A binder for this site, on a bacterial 2OG-Fe(II) oxygenase, must solve a mixed chemical problem. The helices and loops here set acidic and basic side chains among aromatic and aliphatic ones, so covering the oily patches risks stripping water from polar groups that then need new partners.

Target sequence: MTEPLIKPFAHPVNDTLMRALFFPNEFSPEECQRLQAIPADADLTRHYQQIAAQDMPVYTQNGRFESELLPYQPQNEWLFDRLGKILQSVNQDYYQFELGNLAGTQRVNFGPGDYLDWHLELGEGLFSLRKISLILFLSPASEYTGGKLEIGSSSQRHQNQSQGSLLIFPAYFMTRIHAVQSGKLAFLQTWVHGKNPFA

Starting antibody Fv: VH: EVKLVESGGGLVKPGGSLKLSCAASGFTVSDKDMSWVRQTADKRLEWVASITTGGSTYYSGSVKGRFTISRDIARNILYLQMSSLRSEDTAMYYCARDFLLIIKPAYWGQGTLVTVSA VL: DVVVTQTPLSLPVSLGDQASISCRSSQSLLNSDGEIYFEWYLQKPGQSPKLLIYKVYGRYSGVPDRFSGSGSGTDFTLKISRVEAEDLGVYYCFQVLNDIYTFGGGTKLEIK

Predicted complex (target, then binder):
Amino acid sequence: MTEPLIKPFAHPVNDTLMRALFFPNEFSPEECQRLQAIPADADLTRHYQQIAAQDMPVYTQNGRFESELLPYQPQNEWLFDRLGKILQSVNQDYYQFELGNLAGTQRVNFGPGDYLDWHLELGEGLFSLRKISLILFLSPASEYTGGKLEIGSSSQRHQNQSQGSLLIFPAYFMTRIHAVQSGKLAFLQTWVHGKNPFA
Amino acid sequence: EVKLVESGGGLVKPGGSLKLSCAASGFTVSDKDMSWVRQTADKRLEWVASITTGGSTYYSGSVKGRFTISRDIARNILYLQMSSLRSEDTAMYYCARDFLLIIKPAYWGQGTLVTVSA
Amino acid sequence: DVVVTQTPLSLPVSLGDQASISCRSSQSLLNSDGEIYFEWYLQKPGQSPKLLIYKVYGRYSGVPDRFSGSGSGTDFTLKISRVEAEDLGVYYCFQVLNDIYTFGGGTKLEIK
């Protein structure tokens, strides 16, 4: 349709702001295996855990899981380039937030009894700058029971968690991960920050 | 295998002009933020200019208005056009590339020497 | 303008000593994207600078674990737990604030 005529109340509507986006088969099983084999960065992980304990206390107060940061080294540059391009494209096509930089990329593991209760991706300090969260499911869904990811602000359907699939959502979404009962749920998670908090 | 090779340095008189080139391989110059950094004879390192993936340019106060950073994507070359050269512009000029927006700068060339003297 | 003060300018050591190099920024290094871009480089004679530490704490590929970075706010430190001959050269700190790059003045690590 053509552009609007003269309007005294221009309000650009974006219905995608309340939608989580799911993209199946974005990474191959072989890529998921490579990503699980990347050695983590112990120093960045320790520093992040100290900051998160202060500025994102829900992670320890309402959750039990393991996370570790992936190193920024030449052999891993392909991953960060790919995740950044995906997030930039998704933002351009859907959310249209003011974006800054890709945050650290974490490998997150939920073993039996591990969970993360209802939370936002937003917190204090640096966590206030988060705009979009991306989850890449690494483990085959057949290798664990429980561990369902739920998004409270969408249509209440449980998300597909198949290996190699992406789940992308704005940082103001409420999510939880039900307790894993057997096996291991593993995924990568990263965020893109804005230059400013949501305004 | 990221590789950066600078060229175009030389002797020039004050007030003169010179254009430096940085031939890049292992990546496309428009896909990464890139910069020029110089090292003077006293071993001080000074940032000169940067260009972002989106094409925005930034300059240090000492060169703003005199130097222009640019790139030729088809030939995969980063440039530094230097004009109104002064003796304090004498330095080894390095081309540098970021590792995304996380490590700035991460990759360096070997440098090209610019000497400004009467 | 951001000013970075690196100390000491010269650090004579014996092999096996611990070494410590400091940088102080005139402003907080928290960028508009919420990140701190602070790095340490080693330059050996005749070479370009080589990255050692990124994002204050991270060791770059191939950097031995005797190197460690720390800091917060405006004060940053590089420590070498046991200096080896291959560690000699000039060390630079580096920061980015709002797309402006700033280097410290350098510290020459040399044998007594």

Binder residues carry the prefix HC (heavy chain) or LC (light chain), and unprefixed residues are the target's. Numbering is sequential along each chain. No experiment stands behind the structures or binding outcomes; all are predictions.

## Design 1: HC 103, LC 35

HC I103→P with LC E35→D may render the binder far more potent than the starting Fv. HC I103 only grazes Y72, whereas proline packs against N101. LC E35 brushes L126 and H193, while the shorter aspartate hydrogen-bonds to the G104 backbone. Nearby, HC L100 shifts from F80 to G84 and K85. Proline may stiffen CDR-H3 usefully, but neither replacement is tested alone. This design becomes the current lead.

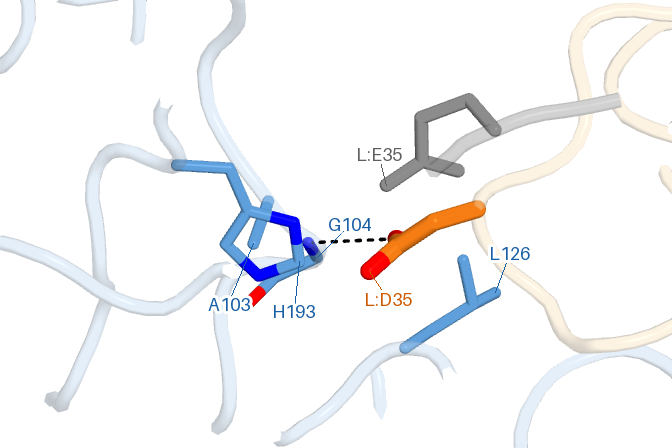
LC E35→D near A103, G104, L126 and H193, with the old side chain gray, the new one orange and target residues blue. Here and below, any dashes link polar atoms that lie close in one sampled model; a bond that most other predictions lack is treated as absent in the text.

## Design 2: HC 58 and 103, LC 54

Should HC Y58→E, HC P103→T and LC Y54→V be made, recognition is predicted to deteriorate sharply. LC Y54 hydrogen-bonds to D41 and the Y72 backbone and packs against L44, P71 and Y72; valine, small and apolar, keeps only the Y72 packing. HC T103 lets go of N101, and HC E58 finds no lasting partner. Losing the tyrosine's network is a plausible cause, and the lead stays.

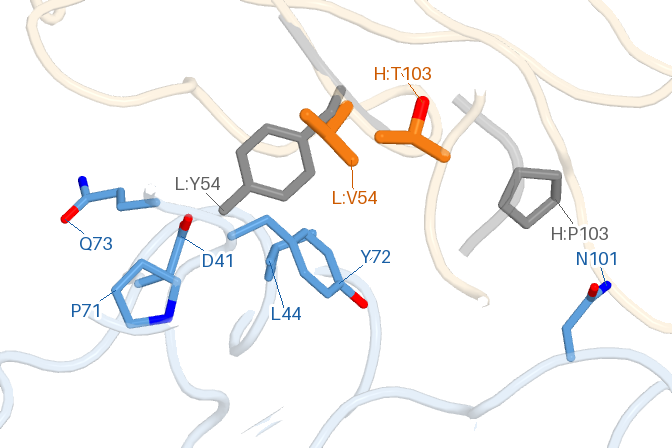
LC Y54→V and HC P103→T with D41, L44, P71, Y72, Q73 and N101.

## Design 3: HC 107, LC 54 and 99

The computed outcome of HC Y107→R, LC Y54→F and LC D99→E is a much less stable complex. In the lead, HC Y107 hydrogen-bonds to E77, LC Y54 to D41, and LC D99 forms a salt bridge with K195. Phenylalanine lacks the hydroxyl, and the other replacements alter reach. No reliable binding arrangement emerges, so the cause stays open and none is kept.

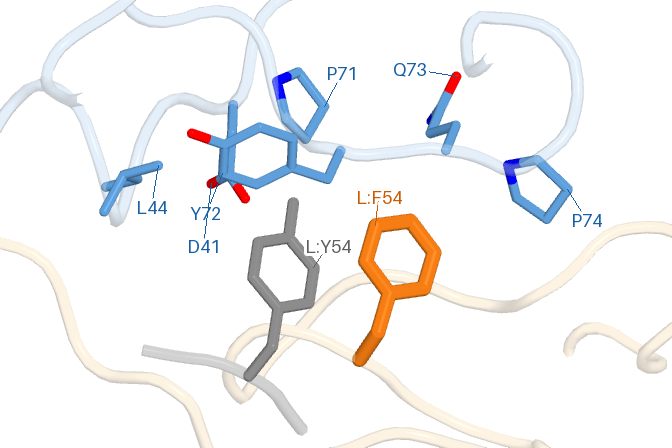
LC Y54→F beside D41, L44, P71, Y72, Q73 and P74.

## Design 4: HC 101, LC 59

With HC L101→P and LC R59→Y, predicted affinity drops steeply. HC L101 lies against G84, Q88, N101 and L102, and hydrogen-bonds to L102 backbone to backbone. Proline has no amide hydrogen and could disrupt that pairing, while tyrosine cannot reproduce the LC R59 salt bridge to D43. The variant's placement is too uncertain to check either idea, and it is dropped.

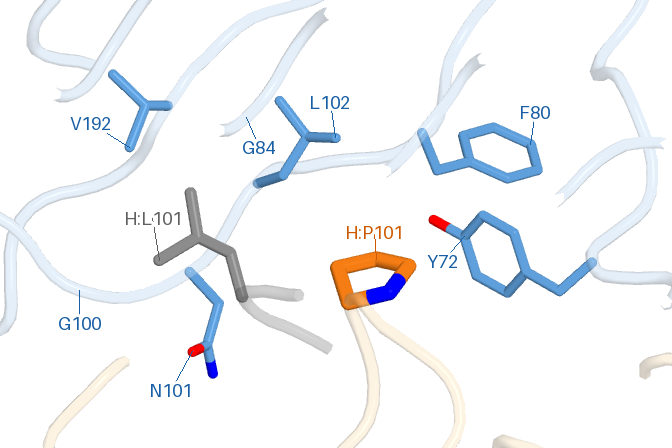
HC L101→P among Y72, F80, G84, G100, N101, L102 and V192.

## Design 5: LC 61

LC S61→Q likely leaves binding neither tighter nor looser. Both residues pack against P74 and hydrogen-bond to Q73 through the backbone, which may be why the longer side chain adds nothing. The lead keeps serine.

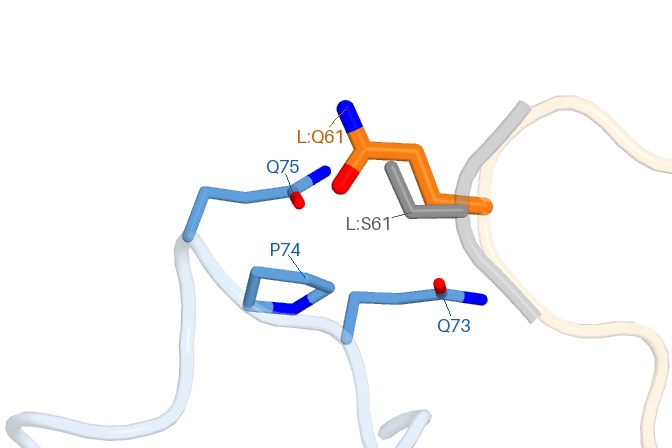
LC S61→Q next to Q73, P74 and Q75.

## Design 6: HC 99, LC 54 and 57

HC F99→S, LC Y54→F and LC Y57→S may make binding far weaker than the current lead's. HC F99 rests on Y72, Q73, E77 and F80, and LC Y57 on L44 and H47. Serine offers little of either ring's surface, and LC 54 again loses its hydroxyl. The model cannot place this variant convincingly or separate these losses, and the lead stands.

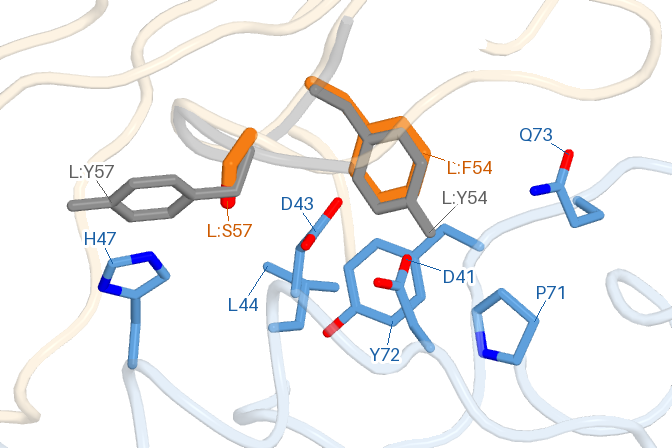
LC Y54→F and LC Y57→S, laid onto the earlier pose, with D41, D43, L44, H47, P71, Y72 and Q73.

## Design 7: HC 58 and 99, LC 37

If HC Y58→K, HC F99→L and LC Y37→D are made, recognition is expected to suffer badly. HC L99 only skims Y72 and E77, suggesting that a hydrophobic residue needs the ring's breadth to fill this spot. LC D37 loses the tyrosine's hydrogen bond to the L102 backbone, and HC K58 makes no lasting contact. The blame may be shared, and all are discarded.

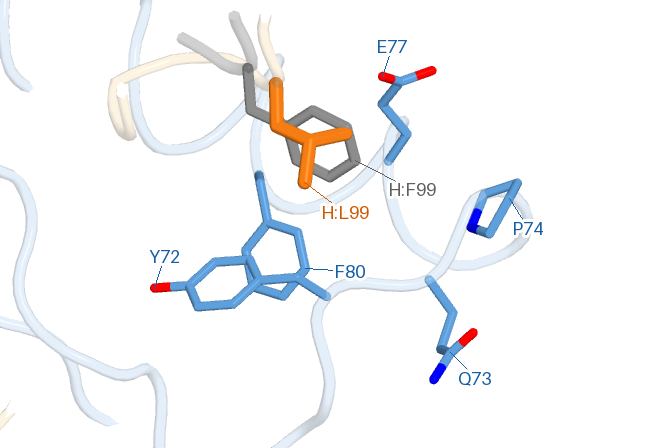
HC F99→L facing Y72, Q73, P74, E77 and F80.

## Design 8: HC 32 and 103

HC K32→H with HC P103→Y greatly destabilizes the modelled complex. HC K32 forms salt bridges with E77 and D81, which the shorter, mostly neutral histidine would struggle to maintain. Tyrosine also adds bulk where proline meets N101. Without a trustworthy structure these remain inferences, and the lead is unchanged.

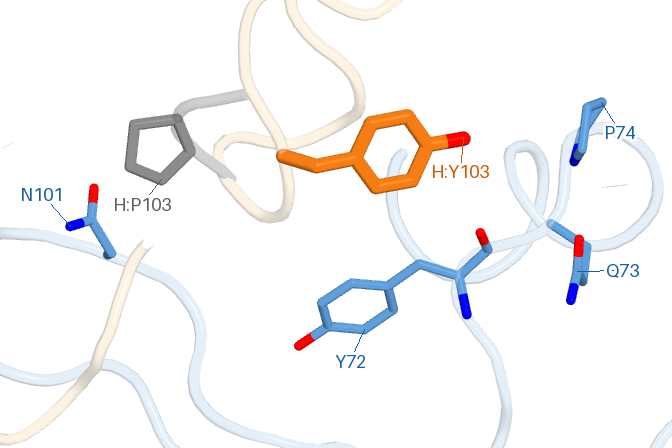
HC P103→Y, laid onto the earlier pose, near Y72, Q73, P74 and N101.

## Design 9: HC 53, LC 34 and 97

With HC T53→S, LC G34→A and LC L97→I, predicted affinity rises. HC S53 hydrogen-bonds to Q88, which threonine hardly reaches. LC G34 merely grazes I51, while alanine's methyl packs against the apolar L44 and L69. LC 97 has no steady contact either way. The credit cannot be divided, and all three enter the new lead.

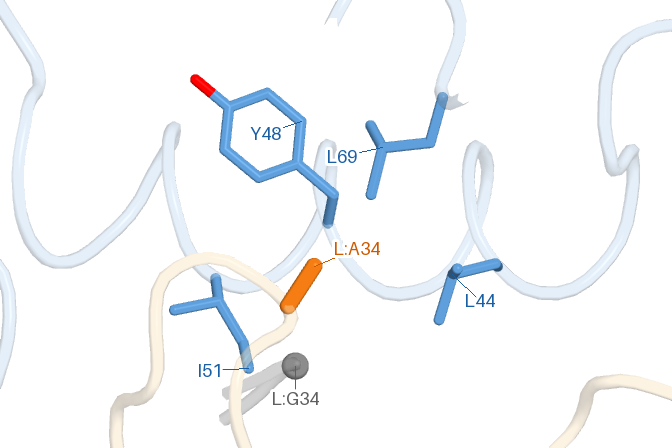
LC G34→A among L44, Y48, I51 and L69.

## Design 10: HC 54

HC G54→L likely makes the binder about as tight as the current lead. Leucine reaches Q88, where glycine has no lasting contact, but leaning on a polar side chain apparently earns little. Glycine stays.

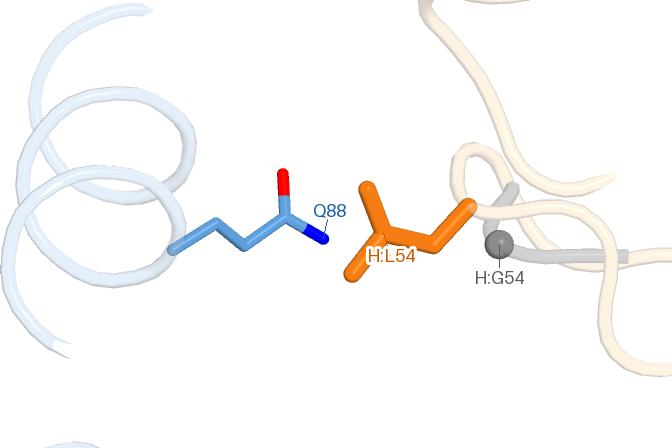
HC G54→L beside Q88.

## Design 11: HC 101 and 103

HC L101→T with HC P103→L may render the binder much less potent. Threonine hydrogen-bonds to N101 but gives up the leucine's broad packing and its backbone bond to L102, while HC L103 turns from N101 to Y72. The HC D31 salt bridge to K85 and the HC S53 bond to Q88 also vanish, suggesting that the heavy chain sits differently. Neither replacement is kept.

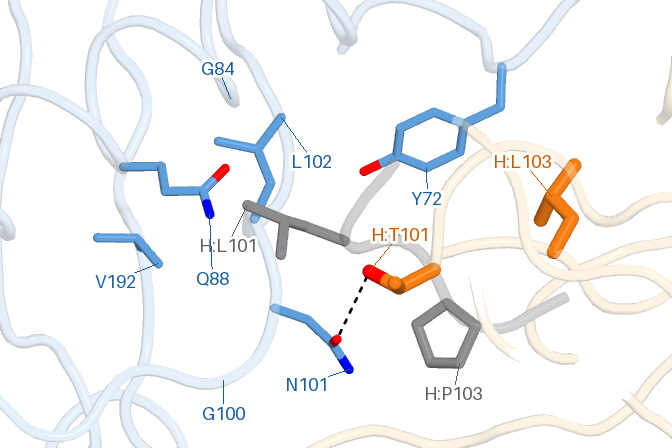
HC L101→T and HC P103→L with Y72, G84, Q88, G100, N101, L102 and V192.

## Design 12: HC 107

Should HC Y107→H be made, recognition is predicted to deteriorate. Tyrosine hydrogen-bonds to E77, whereas histidine scarcely meets it, and HC F99 loses its contact with Q73. This replacement stands alone, so it points to the value of tyrosine's reach toward the carboxylate. The lead retains tyrosine.

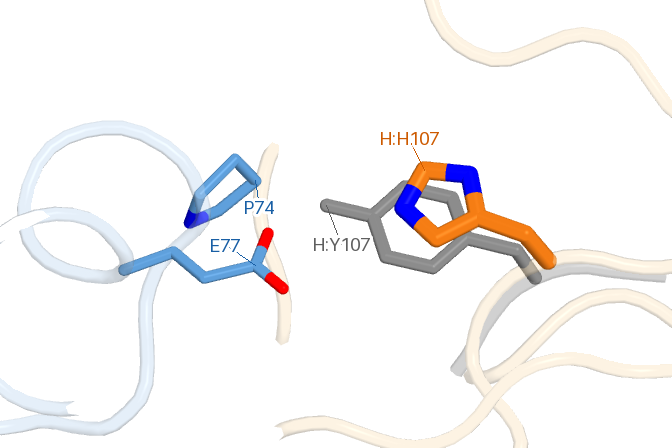
HC Y107→H near P74 and E77.

## Design 13: HC 104

The computed outcome of HC K104→M is a more stable complex. Both side chains pack against Y72, so the contacts do not explain the gain. Methionine may offer a similar flexible chain without the cost of partly burying a charge. This design becomes the current lead.

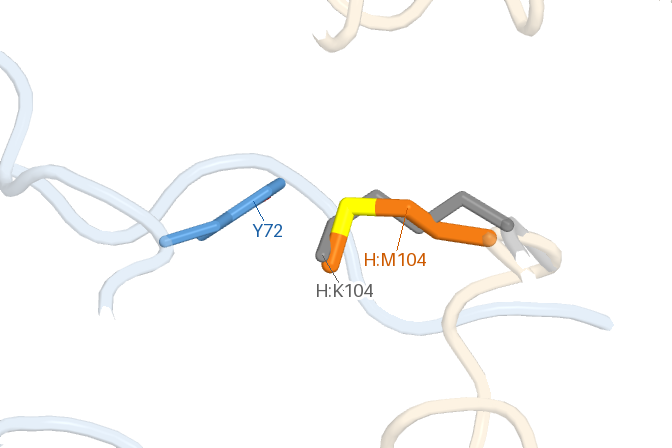
HC K104→M against Y72.

## Design 14: HC 32 and 97, LC 57

With HC K32→T, HC R97→T and LC Y57→E, predicted affinity falls sharply. The threonines remove the positive charges that pair with E77 and, for HC K32, with D81. Glutamate replaces a ring that packs against D43 and H47 and hydrogen-bonds to H47, potentially setting acid against acid. Poor charge matching is a reasonable guess, but no dependable structure emerges, and the lead stays.

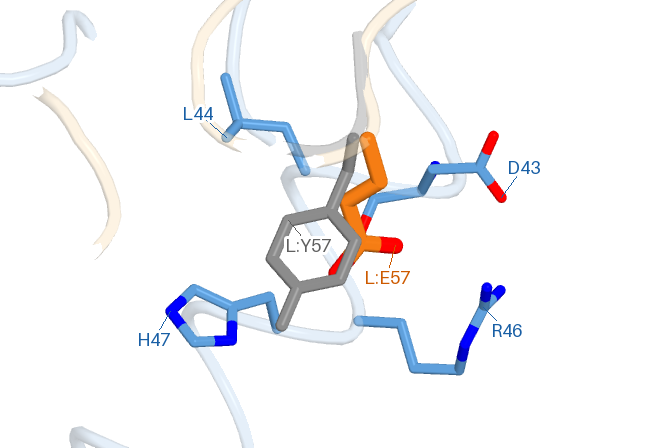
LC Y57→E, laid onto the earlier pose, near D43, L44, R46 and H47.

## Design 15: HC 58, LC 36

HC Y58→F with LC I36→L likely gives neither a tighter nor a looser binder. Phenylalanine forfeits a hydrogen bond to K195, and LC 36 loses a faint contact with H47. Both seem dispensable, perhaps because water can satisfy the lysine instead. The lead is retained.

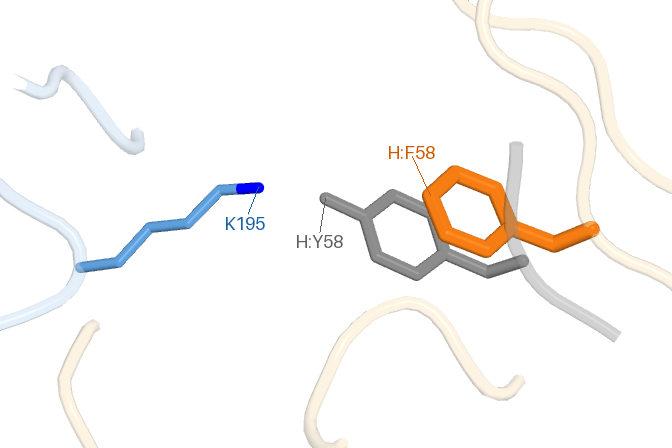
HC Y58→F beside K195.

## Design 16: LC 60 and 61

LC Y60→F with LC S61→A may leave the binder about equally potent. LC F60 loses Y72 but still packs against P74, and LC A61 preserves both the P74 contact and the backbone bond to Q73. Neither hydroxyl appears necessary, and the lead is unchanged.

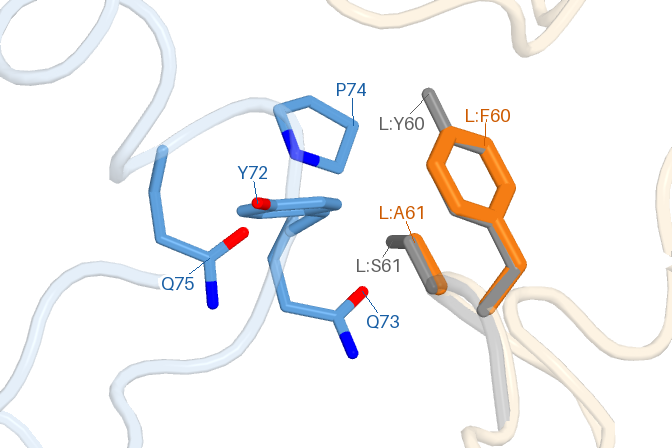
LC Y60→F and LC S61→A with Y72, Q73, P74 and Q75.

## What the target asks of a binder

Design 13 is the best overall, predicted to bind far better than the start. It carries HC T53→S, HC I103→P, HC K104→M, LC G34→A, LC E35→D and LC L97→I.

Final sequence: VH: EVKLVESGGGLVKPGGSLKLSCAASGFTVSDKDMSWVRQTADKRLEWVASITSGGSTYYSGSVKGRFTISRDIARNILYLQMSSLRSEDTAMYYCARDFLLIPMPAYWGQGTLVTVSA VL: DVVVTQTPLSLPVSLGDQASISCRSSQSLLNSDADIYFEWYLQKPGQSPKLLIYKVYGRYSGVPDRFSGSGSGTDFTLKISRVEAEDLGVYYCFQVINDIYTFGGGTKLEIK

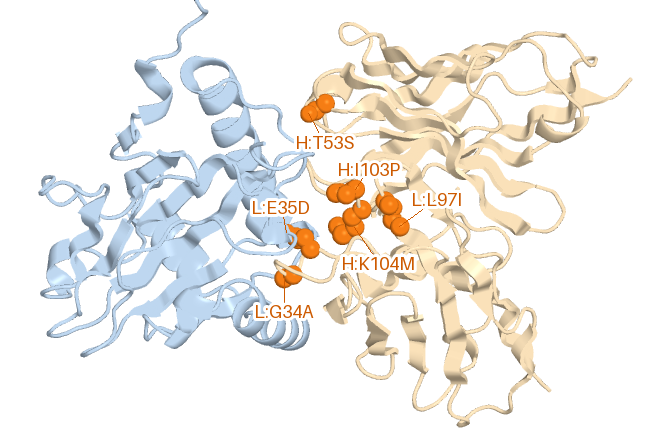
The final complex, with the target pale blue, the binder pale orange and side chains that differ from the start as orange spheres.

The predictions favor a largely hydrophobic CDR-H3: an aromatic ring at HC 99 against Y72 and F80, leucine at HC 101 beside L102, proline at HC 103 against N101, and uncharged methionine at HC 104 on Y72. Around it, they favor positive HC K32 and HC R97 facing the E77 and D81 patch, with HC Y107 reaching E77.

On the light chain, the favored arrangement has LC Y54 bonding to D41, LC Y57 on H47, LC R59 paired with D43 and LC D35 at the G104 backbone. Small LC A34 and HC S53 also seem to suit their sites. Only HC 104 and HC 107 among these are tested singly, so the other preferences are less certain.

The predictions argue against shrinking the central aromatics, removing the charges facing target acids, or disturbing the backbone pairing with L102. HC 54, LC 60 and LC 61 tolerate the replacements tried, as does HC 58 with phenylalanine, but none offers a predicted gain.